# Recognizing an exposed strand: a nanobody against a bacterial monooxygenase

An exposed β-strand poses a particular chemical problem. Its backbone offers hydrogen bonds that almost any sequence could satisfy, so a partner must rely on side chains to hold itself in register. Here the strand belonged to an antibiotic biosynthesis monooxygenase from a Gammaproteobacteria bacterium, and the binder was a 119-residue nanobody.

Target sequence: MAVVLTGYIKVSRSERRVIQQHLAQHIQNTRQEAGCLAFEVNQSAEDDCVFTVFECFKDQAAFESHQARVKVSLWGEISRNAERVYSIETRDAATSVKAL

Starting nanobody: EVQLLESGGGLVQPGGSLRLSCAASGRTGNIFRMAWFRQAPGKERELVSEISREGRIDYADSVKGRFTISRDNSKNTLYLQMNSLKPEDTAVYYCNAGVSFDGTRYSYWGQGTLVTVSS

Predicted complex (target, then binder):
């Protein structure tokens, strides 16, 4: 069962630039993880303190490995005070994950 | 993590009844709210009913008086009793749980169960 996460993080205005500076590396590190099928983070055009998130992992184990890595990563430390609002769904692996 | 598994959907005639169940498993102690949503083909997913940890219940206007949400805490199971069903109730019904953990708000979704109301 693939795991799909959508949502956003919101950071303080003072943290915005540090978040932007480290975002590309966080994306690269995540996309290199085994079982990461998609990982997208975009700054909102409506509020530059908000970053929308879309993630897809091949199964629950891959998703949990990602969360564990992030928790102890540099990204995890610099973003530890961010407000996080996530929606999590599971999908049958036989359906098209990219159509999400 | 919270996993949600819906059951009880099916084909029913107008005026009929169905009871949906949603079994929650995993770290259920941090659930602050459970809810039923539905999505008809070509439409946005909409809230049907919700129940908070404190027992506060709310219904969409379109289902008031016909649908009853309830929860069995000993089984970590959410129910939706649907009576007087109408063709417009046809949808995939989704269980949803709101969880707060470690500074993050999570919204977990089940895979859904199909309800078809047709003569």
């Amino acid at each position: 069962m693939a795991v799909v996460l959508t949502g956003y993080i919101k950071v303080s205005r003072s943290e915005r630039r540090v978040i932007q500076q480290h975002l590309a590396q966080h994306i690269q590190n995540t996309r290199q993880e085994a079982g990461c099928l998609a990982f997208e983070v975009n700054q909102s055009a409506e509020d530059d303190c908000v970053f929308t998130v879309f993630e897809c992992f091949k199964d629950q184990a891959a998703f949990e490995s990602h969360q564990a890595r992030v928790k102890v990563s540099l990204w995890g430390e610099i973003s530890r005070n961010a407000e996080r609002v996530y929606s999590i769904e599971t999908r049958d692996a036989a359906t098209s994950v990219k159509a999400l | 993590e919270v996993q949600l598994l819906e059951s009880g959907g099916g084909l029913v005639q107008p005026g009929g009844s169905l009871r949906l169940s949603c079994a929650a498993s995993g770290r259920t102690g941090n659930i602050f709210r459970m809810a039923w949503f539905r999505q008809a083909p070509g439409k946005e997913r909409e809230l049907v009913s919700e129940i908070s940890r404190e027992g506060r219940i709310d219904y969409a206007d379109s289902v008031k008086g016909r649908f009853t949400i309830s929860r069995d805490n000993s089984k970590n199971t959410l129910y939706l009793q649907m009576n007087s069903l109408k063709p417009e109730d046809t949808a995939v019904y989704y269980c949803n749980a709101g969880v707060s953990f470690d500074g993050t708000r999570y919204s977990y979704w089940g895979q859904g169960t199909l309800v078809t109301v047709s003569s």

All structures came from modelling, and all binding effects were predicted from those models rather than measured. Numbering is sequential along each chain, not an antibody scheme.

Initially, binder R105 and S107 in CDR3, with framework W109, paired backbone to backbone with target R84, Y86 and I88. Binder T104, Y106 and Y108 lay against those same target residues. In the framework, W109 also hydrogen-bonded to target S87, R45 formed a salt bridge with target E89, and E1 sat near the like-charged target E64. Each variant was made from the current lead, initially this design, and compared with it.

## 1. D102F

Variant D102F behaved as a compromised binder in the prediction. The CDR3 aspartate had only grazed target K71, and with phenylalanine the complex could not be modelled reliably. So marginal a contact does little to explain the decline.

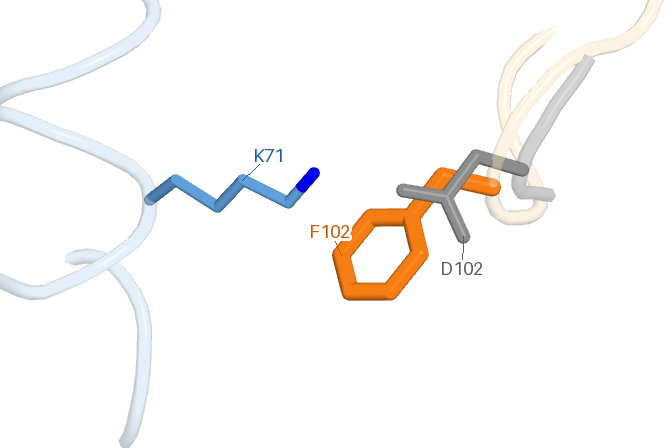
D102F beside target K71, with the old side chain gray, the new one orange and target residues blue. Throughout, dashed lines are the polar contacts of just the one model drawn; the text counts only contacts that most of the models share.

## 2. Y106H

In this model, Y106H appeared to leave the binder much worse at binding. The tyrosine had rested against target Y86 and I88, whereas histidine gave no dependable pose. A smaller, more polar ring probably covered this hydrophobic pair less well.

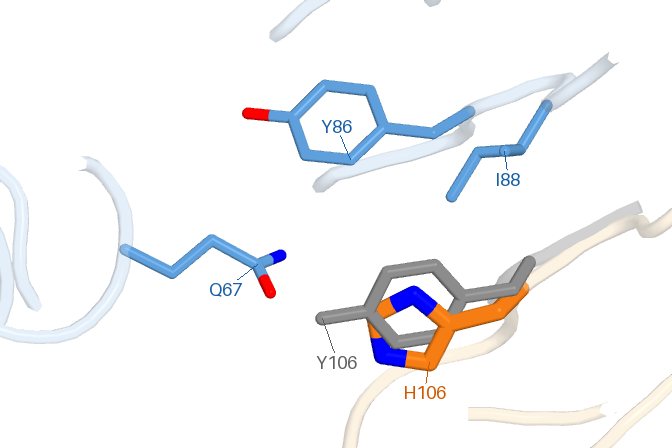
Y106H overlaid on the earlier pose, with target Q67, Y86 and I88.

## 3. T104V, R105S, Y106F and S107T

Together, T104V, R105S, Y106F and S107T appeared highly detrimental to predicted binding. The original residues had paired with or covered target R84, Y86 and I88; their replacements found no settled arrangement. Three changes were chemically modest, but none of the four could be blamed individually.

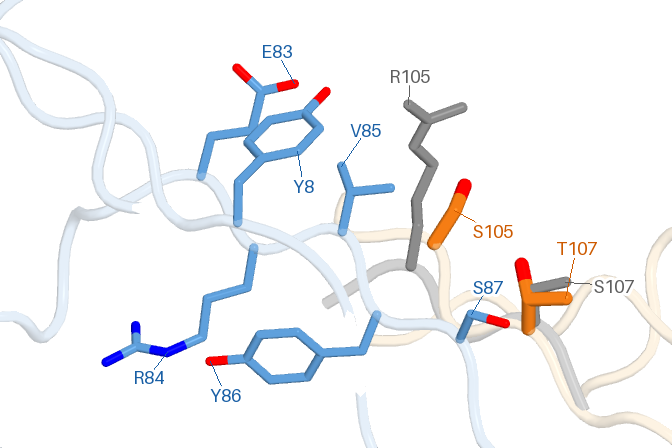
R105S and S107T overlaid on the earlier pose, along target E83 to S87.

## 4. G103Y, T104L, Y106V and Y108L

With G103Y, T104L, Y106V and Y108L, the binder was expected to bind far less avidly. Binder G103 had merely brushed target R84, while the other three covered R84, Y86 and I88. No trustworthy pose emerged, perhaps because aliphatic groups could not replace both broad tyrosine rings.

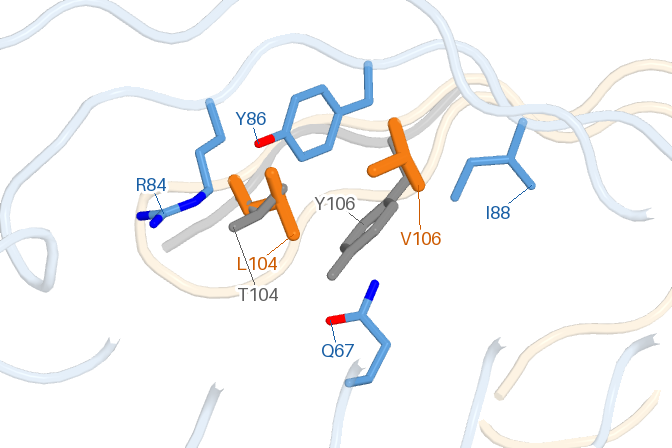
Y106V and T104L near target R84, Y86 and I88.

## 5. R105G, Y106F, S107T and Y108E

Assessed together, R105G, Y106F, S107T and Y108E greatly underperformed the current lead in predicted binding. The pairing and packing along target R84, Y86 and I88 gave way to an uncertain pose. Glycine may have loosened the binder's strand, and glutamate would be a poor neighbor for target I88, but these effects were not separated.

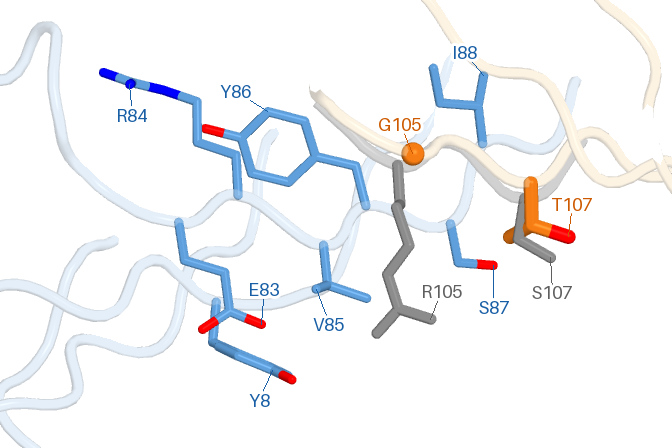
S107T and R105G overlaid on the earlier pose, along target E83 to I88.

## 6. Y108L

Variant Y108L was predicted to be a poorer binder. Tyrosine had leaned on target I88, and leucine left the binder's placement unresolved. Hydrophobicity alone was apparently insufficient here.

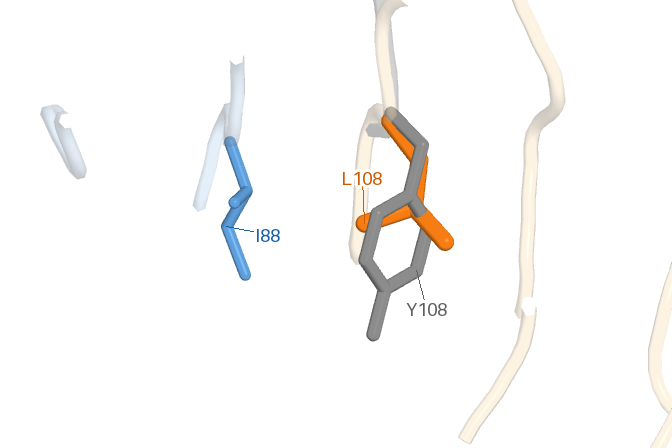
Y108L beside target I88.

## 7. D102W, T104I, R105S and Y108R

In this model, D102W, T104I, R105S and Y108R left binding far weaker. The old residues had skimmed target K71, paired with and covered R84 and Y86, and rested on I88. The variant had no credible pose from which to identify a cause.

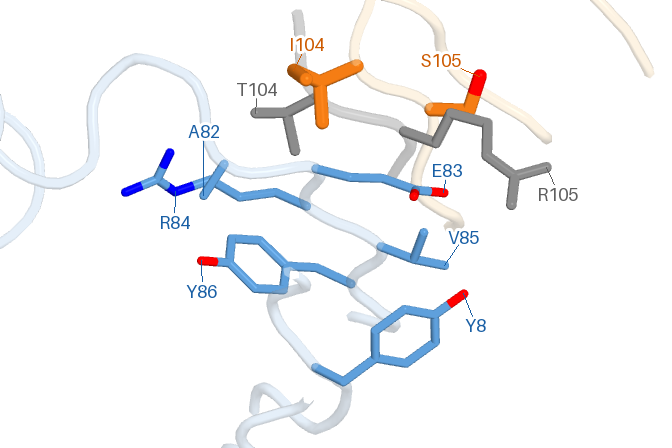
R105S and T104I overlaid on the earlier pose, near target A82 to Y86.

## 8. S107Y

S107Y appeared beneficial to predicted binding and became the current lead. Like serine, tyrosine kept the backbone hydrogen bonds to target Y86 and I88, but its side chain lay against V85 instead of S87. The larger ring plausibly added hydrophobic contact without disturbing the pairing.

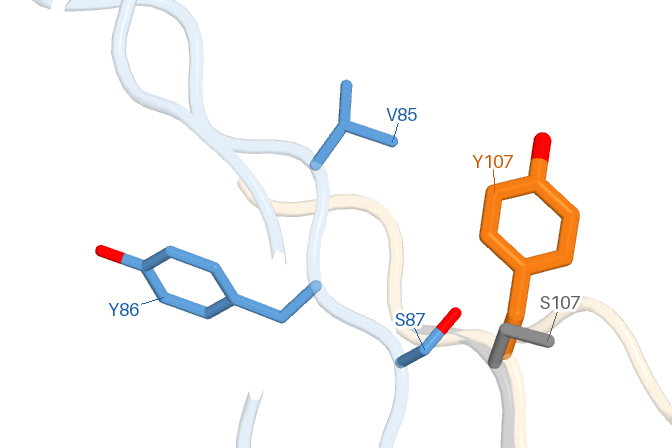
S107Y with target V85, Y86 and S87.

## 9. R105S, Y106W, Y107R and Y108H

With R105S, Y106W, Y107R and Y108H, the modelled binder might well bind much less avidly. In the current lead, the three tyrosines covered target V85, Y86 and I88, while binder R105 now also touched V85 and formed a salt bridge with target E83. Replacing all four left no reliable pose and no single culprit.

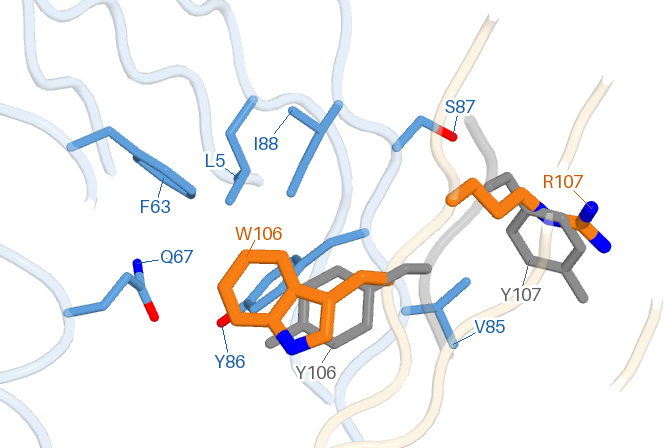
Y107R and Y106W near target F63, V85, Y86 and I88.

## 10. G103T

Assessed alone, G103T outperformed the current lead in the prediction and replaced it, with Y107 retained. Glycine had made only glancing contact with target A82 and R84. Threonine hydrogen-bonded to the backbone of A82 and paired its own backbone with R84. This lengthened the pairing, perhaps helped by threonine's preference for extended conformations.

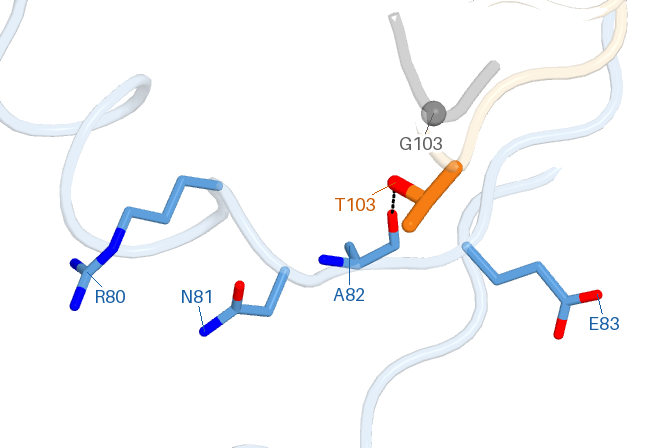
G103T beside target R80, N81, A82 and E83.

## 11. Y108R

Variant Y108R behaved as a severely compromised binder in the model. Arginine still lay against target I88, so the contacts alone did not explain the loss. A flexible, charged chain presumably covered that hydrophobic surface less well than a ring.

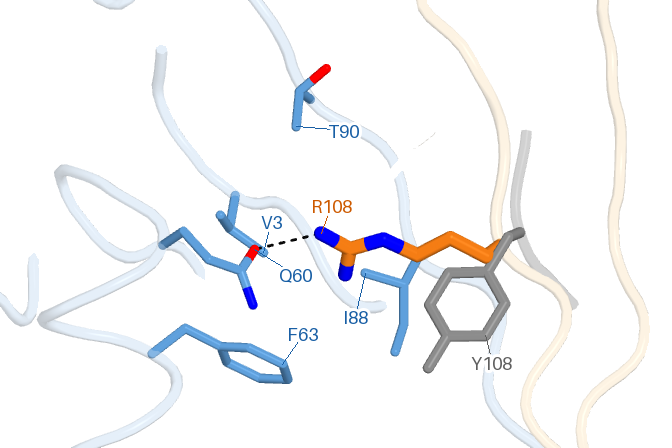
Y108R among target V3, Q60, F63, I88 and T90.

## 12. Y108W

In this model, Y108W appeared to leave binding about unchanged, and tyrosine was retained. Tryptophan preserved the contact with target I88. Set beside leucine and arginine, it suggested that a broad aromatic face mattered, with no evident reward for extra size.

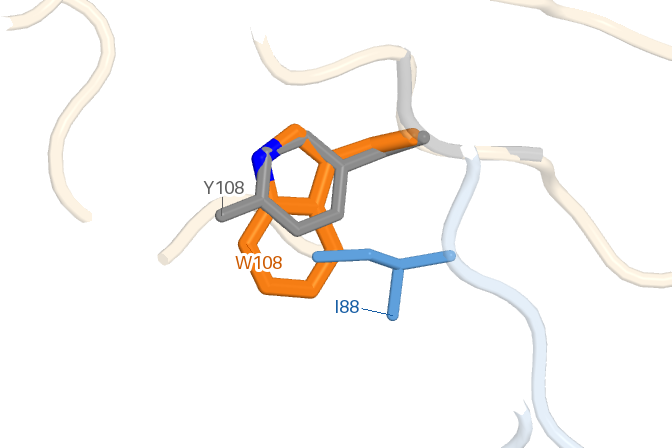
Y108W beside target I88.

## 13. R105M

R105M appeared strongly detrimental to computed binding. The pose shifted: the backbone bonds from binder position 105 to target R84 and Y86 disappeared, methionine settled against target F54, and binder W109 lost its hydrogen bond to target S87. Although the pairing used only backbone atoms, the arginine side chain may have helped select that arrangement.

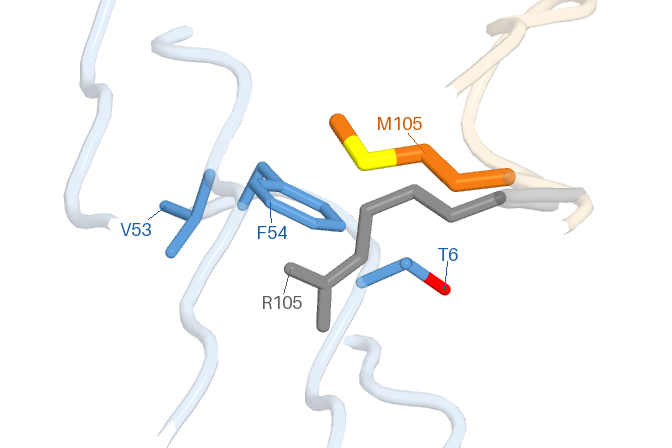
R105M with the old binder overlaid on the new pose, near target T6, V53 and F54.

## 14. T103Y, R105W, Y106F and Y108M

With T103Y, R105W, Y106F and Y108M, far less avid binding was predicted. The replaced residues had hydrogen-bonded to target A82, R84 and Y86 and covered Y86 and I88. No convincing pose remained. The result echoed the single substitutions at binder positions 105 and 108, without isolating either.

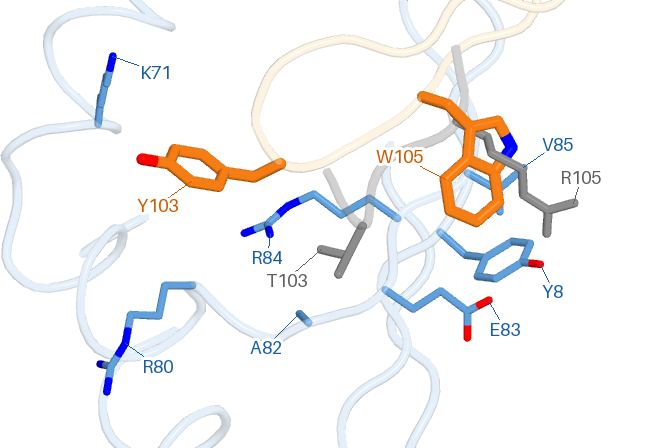
T103Y and R105W overlaid on the earlier pose, near target R80 and A82 to V85.

## 15. G29F, S100L, F101L and D102W

Assessed together, G29F, S100L, F101L and D102W outperformed the current lead in predicted binding, and all were carried forward. None of the original residues, in CDR1 or CDR3, had steadily touched the target in that lead. Of the replacements, only W102 did, hydrogen-bonding to target N81 and the backbone of R80, while binder W109 lost its bond to target S87. The new loop contacts offer a plausible explanation, but the other substitutions may have shaped the binder, and the credit belongs to the group.

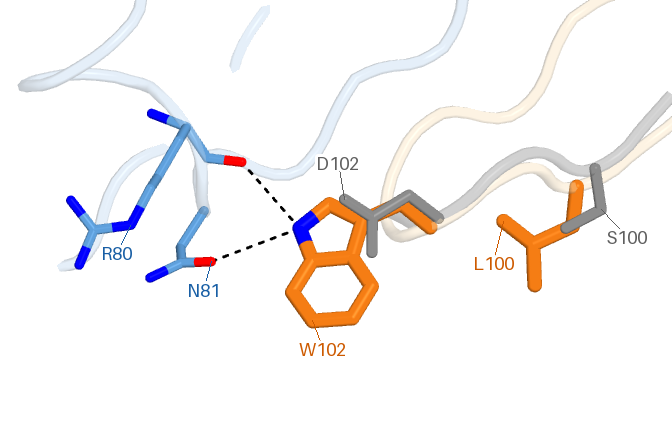
D102W and S100L near target R80 and N81.

## 16. T104V, R105K, Y107F and Y108F

Variant T104V, R105K, Y107F and Y108F was predicted to be a much poorer binder. Local packing and backbone pairing survived, and binder K105 and F107 even added contacts with target V85 and S87, respectively. However, binder W102 lost its hydrogen bonds to target R80 and N81. Together, these conservative changes may have subtly repositioned CDR3.

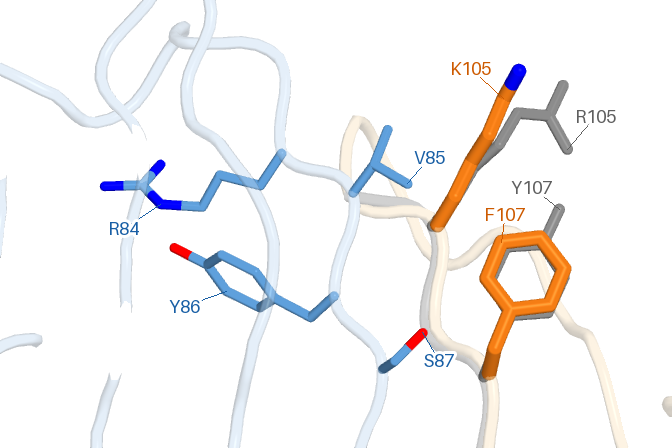
Y107F and R105K along target R84 to S87.

## The resulting design

The best design was variant 15, carrying G29F, S100L, F101L, D102W, G103T and S107Y. It had a confidently modelled interface and was predicted to bind far better than the starting nanobody.

Final sequence: EVQLLESGGGLVQPGGSLRLSCAASGRTFNIFRMAWFRQAPGKERELVSEISREGRIDYADSVKGRFTISRDNSKNTLYLQMNSLKPEDTAVYYCNAGVLLWTTRYYYWGQGTLVTVSS

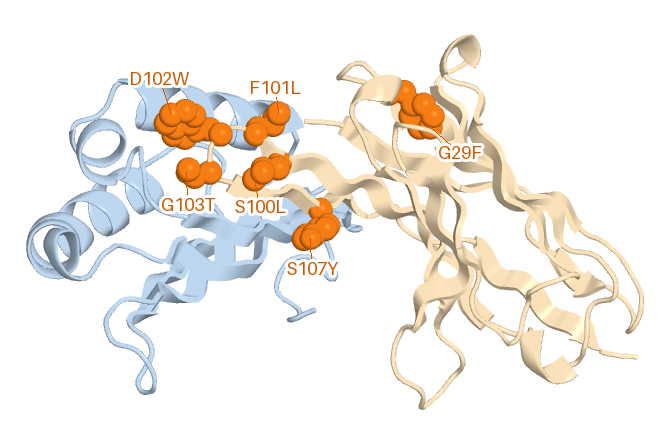
The final complex, with the target pale blue, the binder pale orange and side chains that differ from the start as orange spheres.

## What the target wants

The predictions favored a continuous pairing with target R84, Y86 and I88, carried by the backbones of binder T103, R105, Y107 and W109. Side chains mattered even there: threonine was preferred to glycine at binder position 103, arginine to methionine at 105, and tyrosine, reaching target V85, to serine at 107.

Aromatic cover was also favored, with binder Y106 over target Y86 and I88, and tyrosine or tryptophan at binder position 108 over I88. Binder T104 lay against target R84 and Y86 but was never varied alone. Binder W102 extended the interface to target R80 and N81, although its predicted benefit was seen only alongside F29, L100 and L101.

The models argued against phenylalanine at binder position 102 in the starting design, methionine at 105, histidine at 106, and leucine or arginine at 108. Above all, they disfavored replacing several residues from 103 to 108 at once: every such variant was predicted to bind far worse, even when the chemistry was conservative.